# Substitutions at a nanobody's interface with a DUF2498 protein

The starting design is a nanobody that sits against the helices and strands of its target, a DUF2498 domain-containing protein from Alteromonadales, using both its framework and its three CDR loops.

Target sequence: MTNEKQTITSADLIVVANAQLPEHEDFIEGVKVESVAEQHGVITFKGESFLDGNGLPTAKSMIAFNLYKWLCHHLSSKYTLVD

Starting design: EVKLVESGGGLVQPGGSLRLSCAASGFTFSNYDMGWYRQTPGKQRDLVADINTGGNTIYGDSVKGRFTISRDNTKNTVYLQMNSLKPEDTAVYYCARDDFTRGYLNIYWGQGTQVTVSS

In silico complex, binder last:
Amino acid sequence: MTNEKQTITSADLIVVANAQLPEHEDFIEGVKVESVAEQHGVITFKGESFLDGNGLPTAKSMIAFNLYKWLCHHLSSKYTLVD
Amino acid sequence: EVKLVESGGGLVQPGGSLRLSCAASGFTFSNYDMGWYRQTPGKQRDLVADINTGGNTIYGDSVKGRFTISRDNTKNTVYLQMNSLKPEDTAVYYCARDDFTRGYLNIYWGQGTQVTVSS
């Protein structure tokens, strides 16, 4: 049988995501998920991005983006949003 | 205009191989992570493979060891080499561009190419 995804609210998934972020070996202080969205069963995460004053990525931005992508791949296999 | 055009899909027997290509245009290809997802009728899209700008790769569990993602930045093309194909690999395969320029992951999807593994 295929694994079924767990239904979850956006608010609860944000809590889950922020609890898991510090466990990642590349976590840096200040990385925080603020919202989530789902399209075609793929959940994406938005949060602190560390952009500079011109809206351009910094070194911290690249770390944060990789963490949000890791969340996308890791959590999209386990959860689907109900709201 | 961003454009992702998949090719290389088709009908293949179990145990066979296919190579998918995704031709990209309308953006600076080397600045973006690229990926492949797949979808069967009535199901959601699943990660098959992802390749970052530095060439590091991630694979879905069901395809590890059988599929290889690669990229050629001089041709603006991402590839998926699929070996040891099984009937459960039958799906529409979508090329994806991961966009973080707005501070969050936004996935741009191609139109898809059908892969059918059947005797």

All structures and binding outcomes here are computed estimates, with no experiment to confirm them. Numbering is sequential along each chain and follows no antibody scheme.

The binder's framework residues Tyr37, Gln44, Arg45 and Trp109 gather around target His40, Gly41 and Val42. Binder Asp33, Asp50 and Asp98 form salt bridges with Lys69 on a target helix, where His73 meets binder Leu47 and Asp50. In CDR3, Phe100 rests on target Phe65 and Lys69, Tyr104 on target Lys46, and Leu105 on target Thr44 and Cys72.

## Round 1: D98Q + F100Y + L105Q

What happens when CDR3 gains two glutamines and a ring hydroxyl?

Prediction: D98Q + F100Y + L105Q is about as likely to bind as the start, which remains the best design so far.

Binder position 98 loses its salt bridge to target Lys69, while Tyr100 keeps the ring's contacts with target Phe65 and Lys69. Gln105 packs where leucine did and adds hydrogen bonds to target Thr44 and the Phe45 backbone. Gains and losses may cancel.

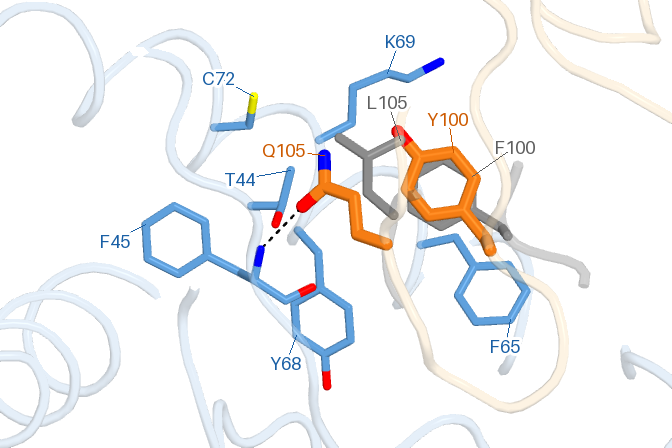
L105Q and F100Y near target Thr44, Phe45, Phe65 and Lys69, with old side chains gray, new ones orange and target residues blue. These views use one predicted model apiece and draw its polar contacts as dashes; only those that persist from model to model count as bonds in the text.

## Round 2: D33Q + D50Q + F100P

What if acids in CDR1 and CDR2 turn neutral and proline enters CDR3?

Prediction: By the model, D33Q + D50Q + F100P is far less likely to bind than the start.

The original aspartates paired with target Lys69, and the ring lay against target Phe65. The variant cannot be placed reliably, so its contacts are unknown. Lost charge, lost packing and proline's rigid backbone could each contribute.

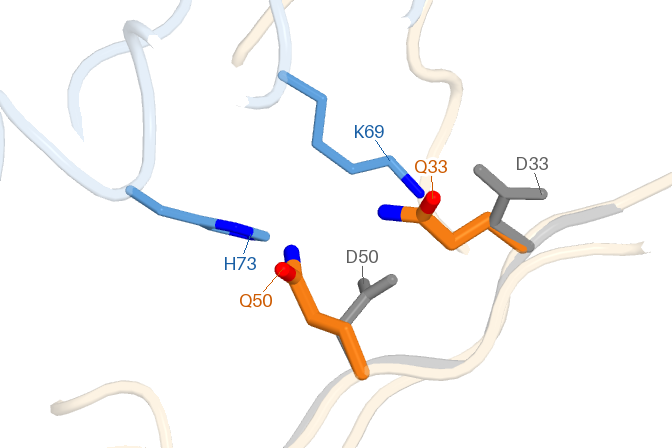
D50Q and D33Q with target Lys69 and His73.

## Round 3: D50Y + Y104S + L105T

How does the binder fare with a ring in CDR2 and smaller, polar residues in CDR3?

Prediction: D50Y + Y104S + L105T makes binding much less likely than for the start.

No dependable pose emerges. Tyrosine cannot reproduce binder Asp50's salt bridge, and serine and threonine offer less surface to target Lys46, Thr44 and Cys72. Either loss might matter.

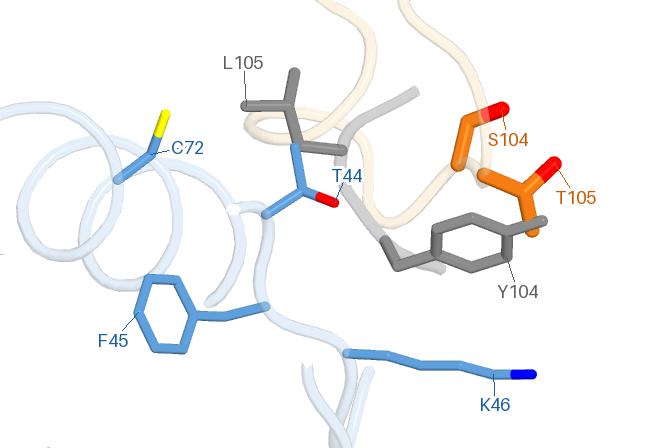
L105T and Y104S with target Thr44, Lys46 and Cys72.

## Round 4: D50Y + Y104M + I107V

What if that CDR2 tyrosine comes with hydrophobic CDR3 substitutions?

Prediction: The model puts D50Y + Y104M + I107V far below the start in likelihood of binding.

Binder Ile107 only grazed target Val42 and Thr44, whereas Asp50 and Tyr104 had firmer contacts. Their replacements seem the likelier causes, though the variant's placement is too uncertain to tell.

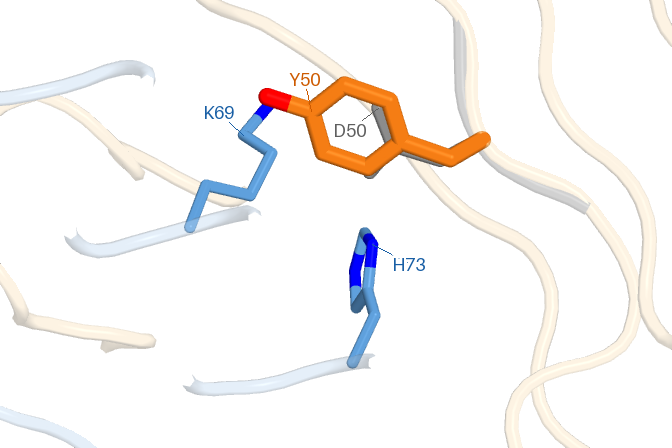
D50Y with target Lys69 and His73.

## Round 5: D50Q + Y104D + I107Y

Suppose CDR2 loses an acid, CDR3 gains one, and a tyrosine moves along the loop?

Prediction: D50Q + Y104D + I107Y is far less likely to bind than the start.

Binder Asp104 could in principle pair with target Lys46, where tyrosine packed, but no trustworthy pose supports this. Gln50, meanwhile, lacks the charge that paired with target Lys69.

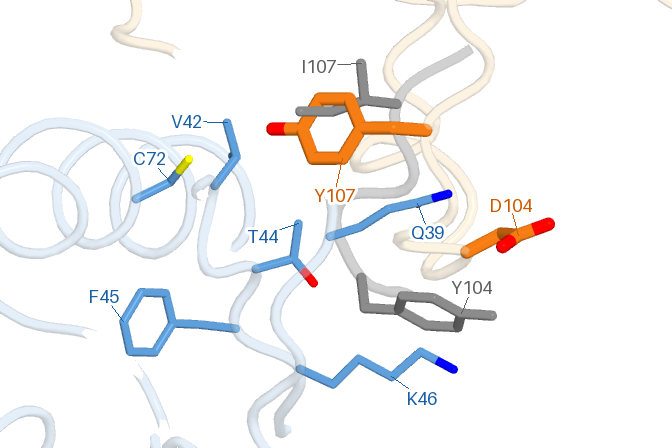
I107Y and Y104D with target Val42, Thr44 and Lys46.

## Round 6: G103N + Y104T + I107V

What follows when CDR3's glycine gains a side chain and two nearby residues shrink?

Prediction: With G103N + Y104T + I107V, modeled binding becomes much less likely than at the start.

Binder Gly103 lay lightly against target Gly47, Ser49, Phe65 and Tyr68. Asparagine may crowd that space, and Thr104 may cover target Lys46 poorly, but the model settles on no arrangement that could test either idea.

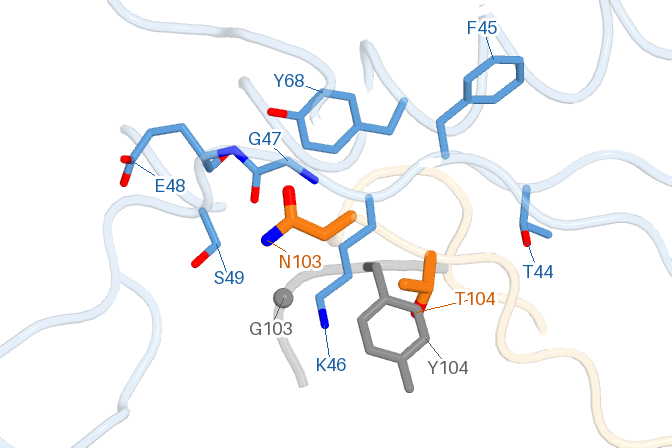
G103N and Y104T with target Lys46, Gly47, Ser49 and Tyr68.

## Round 7: D50G

What does removing only this CDR2 side chain do?

Prediction: D50G is less likely to bind than the start, still the best design so far.

Glycine can supply neither the salt bridge to target Lys69 nor side-chain packing against His73, and the pose becomes uncertain. This isolated change suggests that binder Asp50 matters, although added flexibility could also play a part.

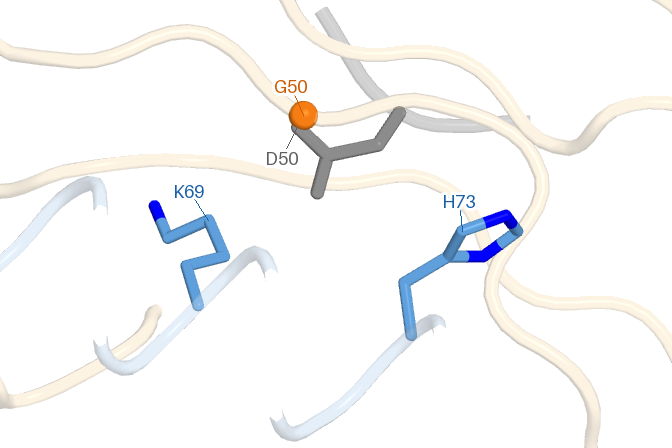
D50G beside target Lys69 and His73.

## Round 8: I58E + Y104Q + I107K

What if isoleucines in CDR2 and CDR3 become charged and a tyrosine becomes glutamine?

Prediction: I58E + Y104Q + I107K is more likely to bind and becomes the best design so far.

Where binder Ile58 skimmed target His73, Glu58 packs and hydrogen-bonds, its carboxylate a natural partner for histidine. Gln104 keeps the contact with target Lys46, so a ring appears unnecessary there. Lys107 rests more fully on target Val42 than isoleucine did.

Binder Phe100 also gains target Ser49 and Tyr68, and Leu105 forms a backbone hydrogen bond with target Phe45. No single substitution can take the credit.

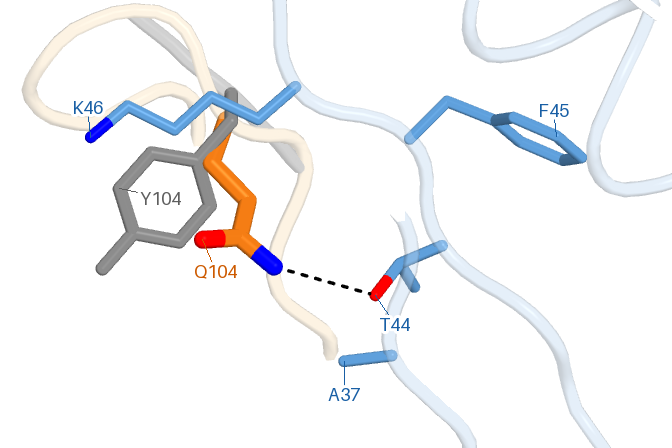
Y104Q near target Thr44, Phe45 and Lys46.

## Round 9: R102N

How does a short amide compare with a long, positive side chain in CDR3?

Prediction: R102N raises the modeled likelihood of binding over the round 8 design and is carried forward.

Binder Arg102 brushed target Lys46 and Leu51. Asn102 brushes these and Ser49, while binder Leu105 loses a contact with target Lys69. The contacts do not explain the gain, though less repulsion from target Lys46 is possible.

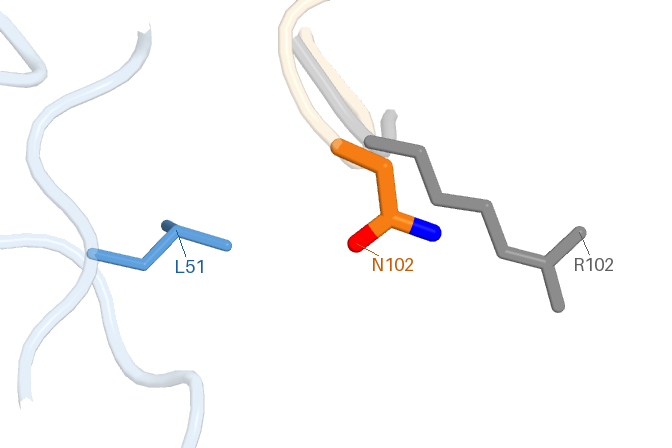
R102N beside target Leu51.

## Round 10: F100L + G103A + L105V

What happens when two hydrophobic CDR3 residues shrink and the glycine gains a methyl group?

Prediction: F100L + G103A + L105V is far less likely to bind than the best design so far.

In that design, binder Phe100 touches target Ser49, Ala64, Phe65 and Tyr68, and Gly103 and Leu105 hydrogen-bond, backbone to backbone, with target Gly47 and Phe45 respectively. Leu100 keeps only target Phe65, both backbone bonds vanish, and Val105 hardly reaches target Thr44. The loop seems to lose its close fit.

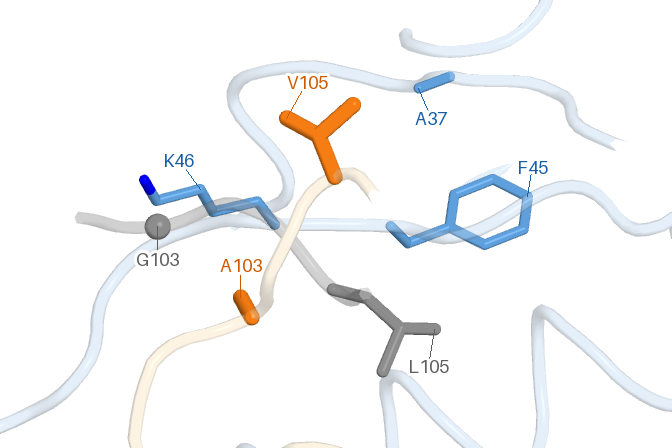
L105V and G103A with target Ala37, Phe45 and Lys46.

## Round 11: E58D + D98E + G103L

What if a CDR2 acid shortens, a CDR3 acid lengthens and the glycine becomes leucine?

Prediction: Binding is much less likely for E58D + D98E + G103L than for the round 9 design.

Binder Asp58 keeps the hydrogen bond to target His73 but not the packing, and Glu98 loses the salt bridge to target Lys69. Leu103 trades the bond with target Gly47 for contact with Phe65 and Tyr68. The pose shifts, perhaps to accommodate leucine, and binder Leu105 loses its bond to target Phe45.

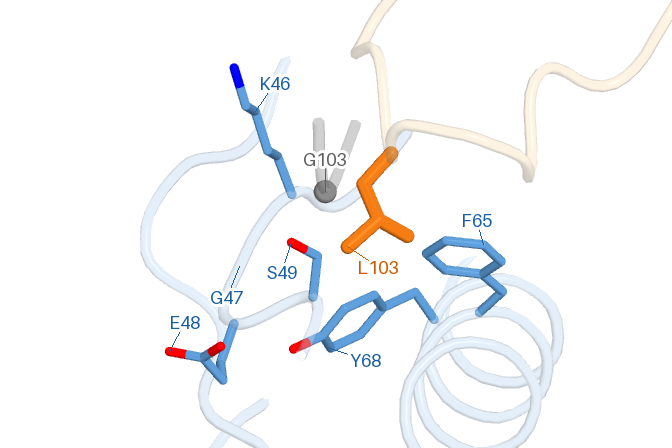
G103L among target Gly47, Phe65 and Tyr68.

## Round 12: G103H

What does histidine do in place of that glycine, with nothing else changed?

Prediction: The model finds G103H far less likely to bind than the best design so far.

Binder His103 leans on target Leu51, but the backbone bonds to target Gly47 and Phe45 are lost, and binder Asp33 and Asp98 leave target Phe65. Glycine's small size or backbone freedom probably lets CDR3 lie close to the target strand.

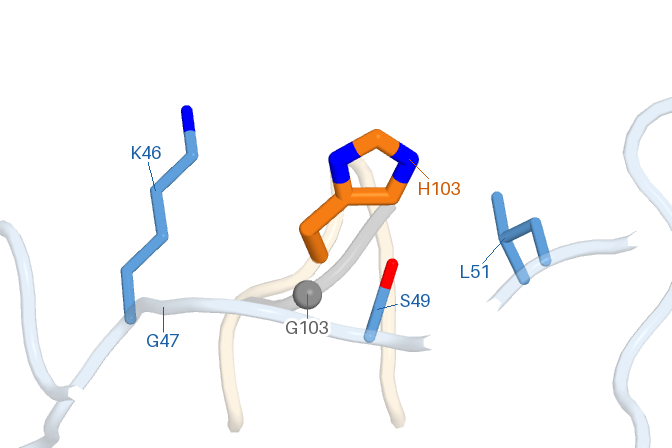
G103H near target Gly47, Ser49 and Leu51.

## Round 13: F100M

How does flexible methionine compare with an aromatic ring in CDR3?

Prediction: F100M leaves the binder less likely to bind than the round 9 design.

Binder Met100 retains target Ser49 and Phe65 but gives up Ala64 and Tyr68. A broad, flat ring seems to fill this partly aromatic patch better than a slender chain.

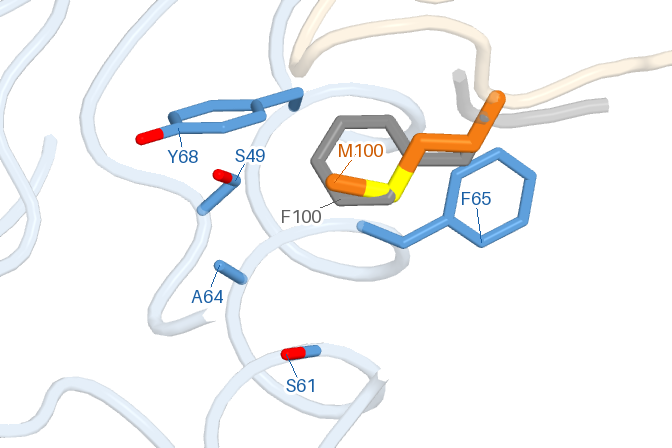
F100M with target Ser49, Ala64, Phe65 and Tyr68.

## Round 14: D50S + N102F + L105I

What comes of serine in CDR2, with a new ring and a differently branched residue in CDR3?

Prediction: Against the best design so far, D50S + N102F + L105I is much less likely to bind.

Binder Ser50 loses the salt bridge to target Lys69, and Phe102 stays as peripheral as asparagine was. Ile105 meets target Tyr68 and Lys69, abandoning leucine's contacts, including the bond to target Phe45. Positions 50 and 105 are therefore the likelier causes.

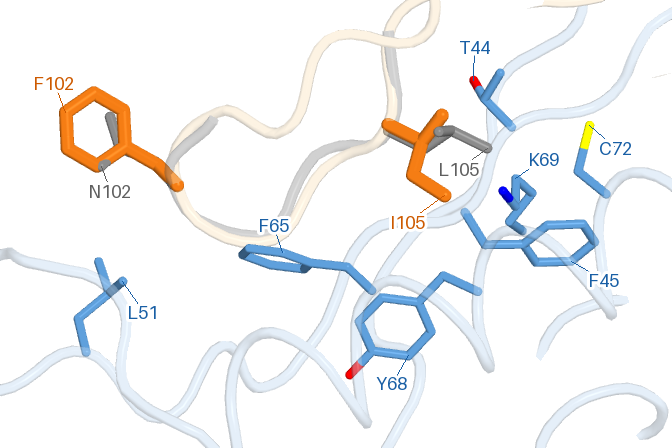
L105I and N102F with target Phe45, Leu51, Tyr68 and Lys69.

## Round 15: D50Y + F100V + L105Q

Suppose CDR2 gains a ring while CDR3 loses one and takes a glutamine?

Prediction: D50Y + F100V + L105Q sharply lowers the likelihood of binding relative to the round 9 design.

The model cannot place this variant with assurance. Binder Gln105 was tolerated in round 1's combination, so suspicion falls more on losing the acid facing target Lys69 and the ring against Phe65 and Tyr68.

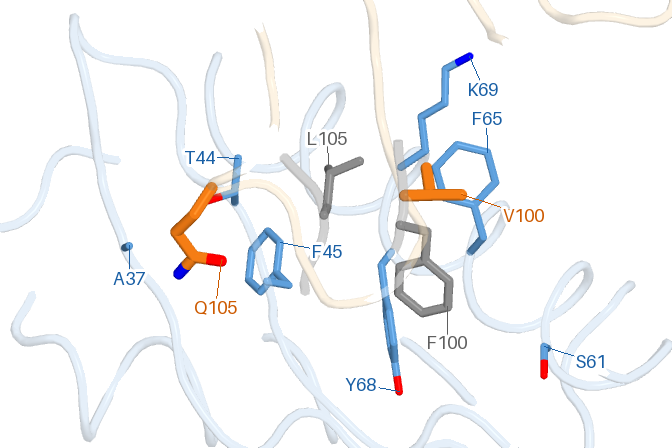
L105Q and F100V with target Thr44, Phe45, Phe65 and Tyr68.

## Round 16: N31S + N52D + N106S

What if one asparagine in each CDR is replaced?

Prediction: N31S + N52D + N106S is more likely to bind, by the model, and takes over as the best design so far.

Binder position 31 still has no lasting target contact, position 52 still only grazes target Lys69, and Ser106 now just reaches target Thr44. Elsewhere, binder Gln104 gains a hydrogen bond to the target's Phe45 backbone, and Asp98 loses its salt bridge. Asp52's charge may suit the nearby lysine, but the contacts leave the cause unclear.

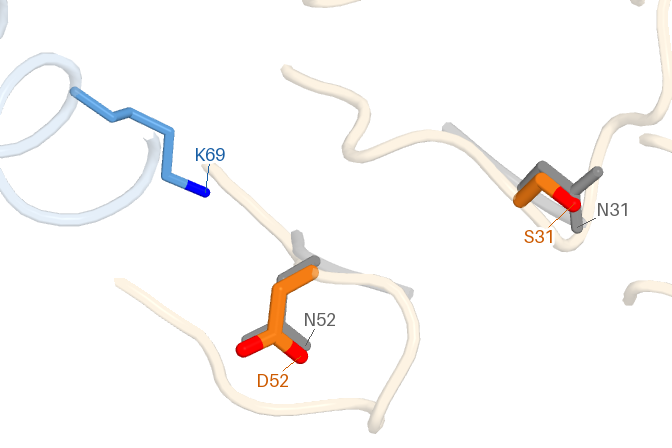
N52D and N31S with target Lys69.

## Round 17: K107L

What happens when CDR3's lysine becomes an uncharged, hydrophobic residue?

Prediction: K107L is far less likely to bind than the round 16 design and is not kept.

Both side chains rest on target Val42. Binder Asp98 regains its salt bridge and Gln104 bonds to target Thr44, but Asp33 and Asp98 leave target Phe65, and Phe100 leaves target Ser49. These mixed changes do not readily explain so large a drop.

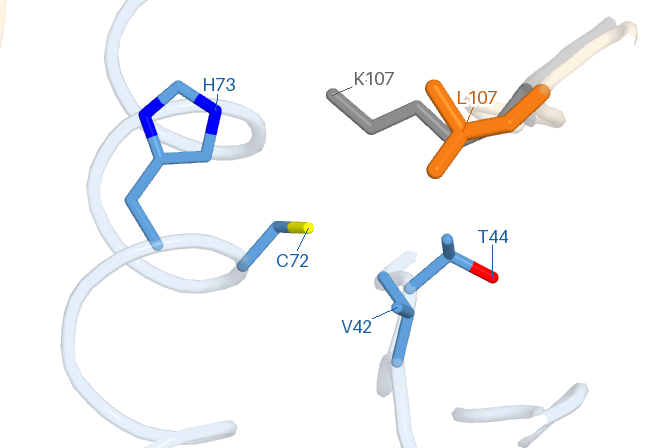
K107L near target Val42, Thr44, Cys72 and His73.

## The resulting design

The best design overall comes from round 16 and carries N31S + N52D + I58E + R102N + Y104Q + N106S + I107K. By the model, it is far more likely to bind than the start, and its interface is predicted with confidence.

Final design: EVKLVESGGGLVQPGGSLRLSCAASGFTFSSYDMGWYRQTPGKQRDLVADIDTGGNTEYGDSVKGRFTISRDNTKNTVYLQMNSLKPEDTAVYYCARDDFTNGQLSKYWGQGTQVTVSS

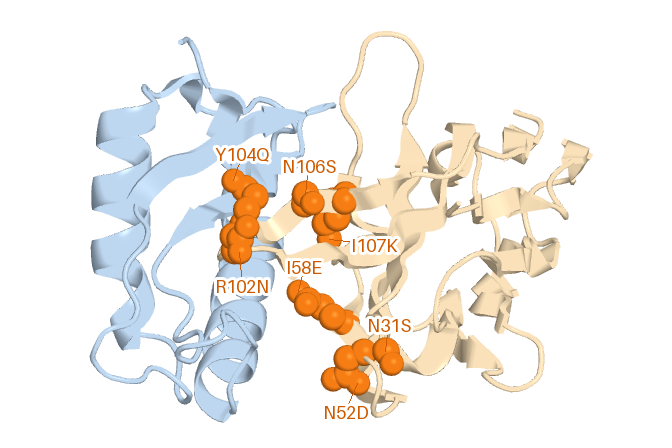
The final complex, with the target pale blue, the binder pale orange and side chains that differ from the start as orange spheres.

## What this target wants from a binder

At the target helix, the predictions favor acids: binder Asp33 and Asp50 pair with target Lys69, and Glu58 hydrogen-bonds to target His73. Of these, only Asp50 was tested alone, and every variant replacing it fared worse. Binder Asp98's salt bridge appears dispensable. Against target Ser49, Phe65 and Tyr68, the model prefers an aromatic ring at binder position 100.

Along the target strand, the predictions favor a CDR3 close enough for backbone hydrogen bonds, with glycine at 103, glutamine as a suitable choice at 104, and leucine at 105 against target Thr44, Phe65 and Cys72. They prefer asparagine to arginine at binder position 102, and lysine to leucine at 107. Framework residues Tyr37, Gln44, Arg45 and Trp109 hold target His40 to Val42, and Leu47 meets target His73, though none was varied.

The predictions argue against removing binder Asp50, giving position 103 a side chain, or dropping the ring at 100. Threonine, valine and isoleucine at 105 also look unfavorable, although each was tried only alongside other substitutions.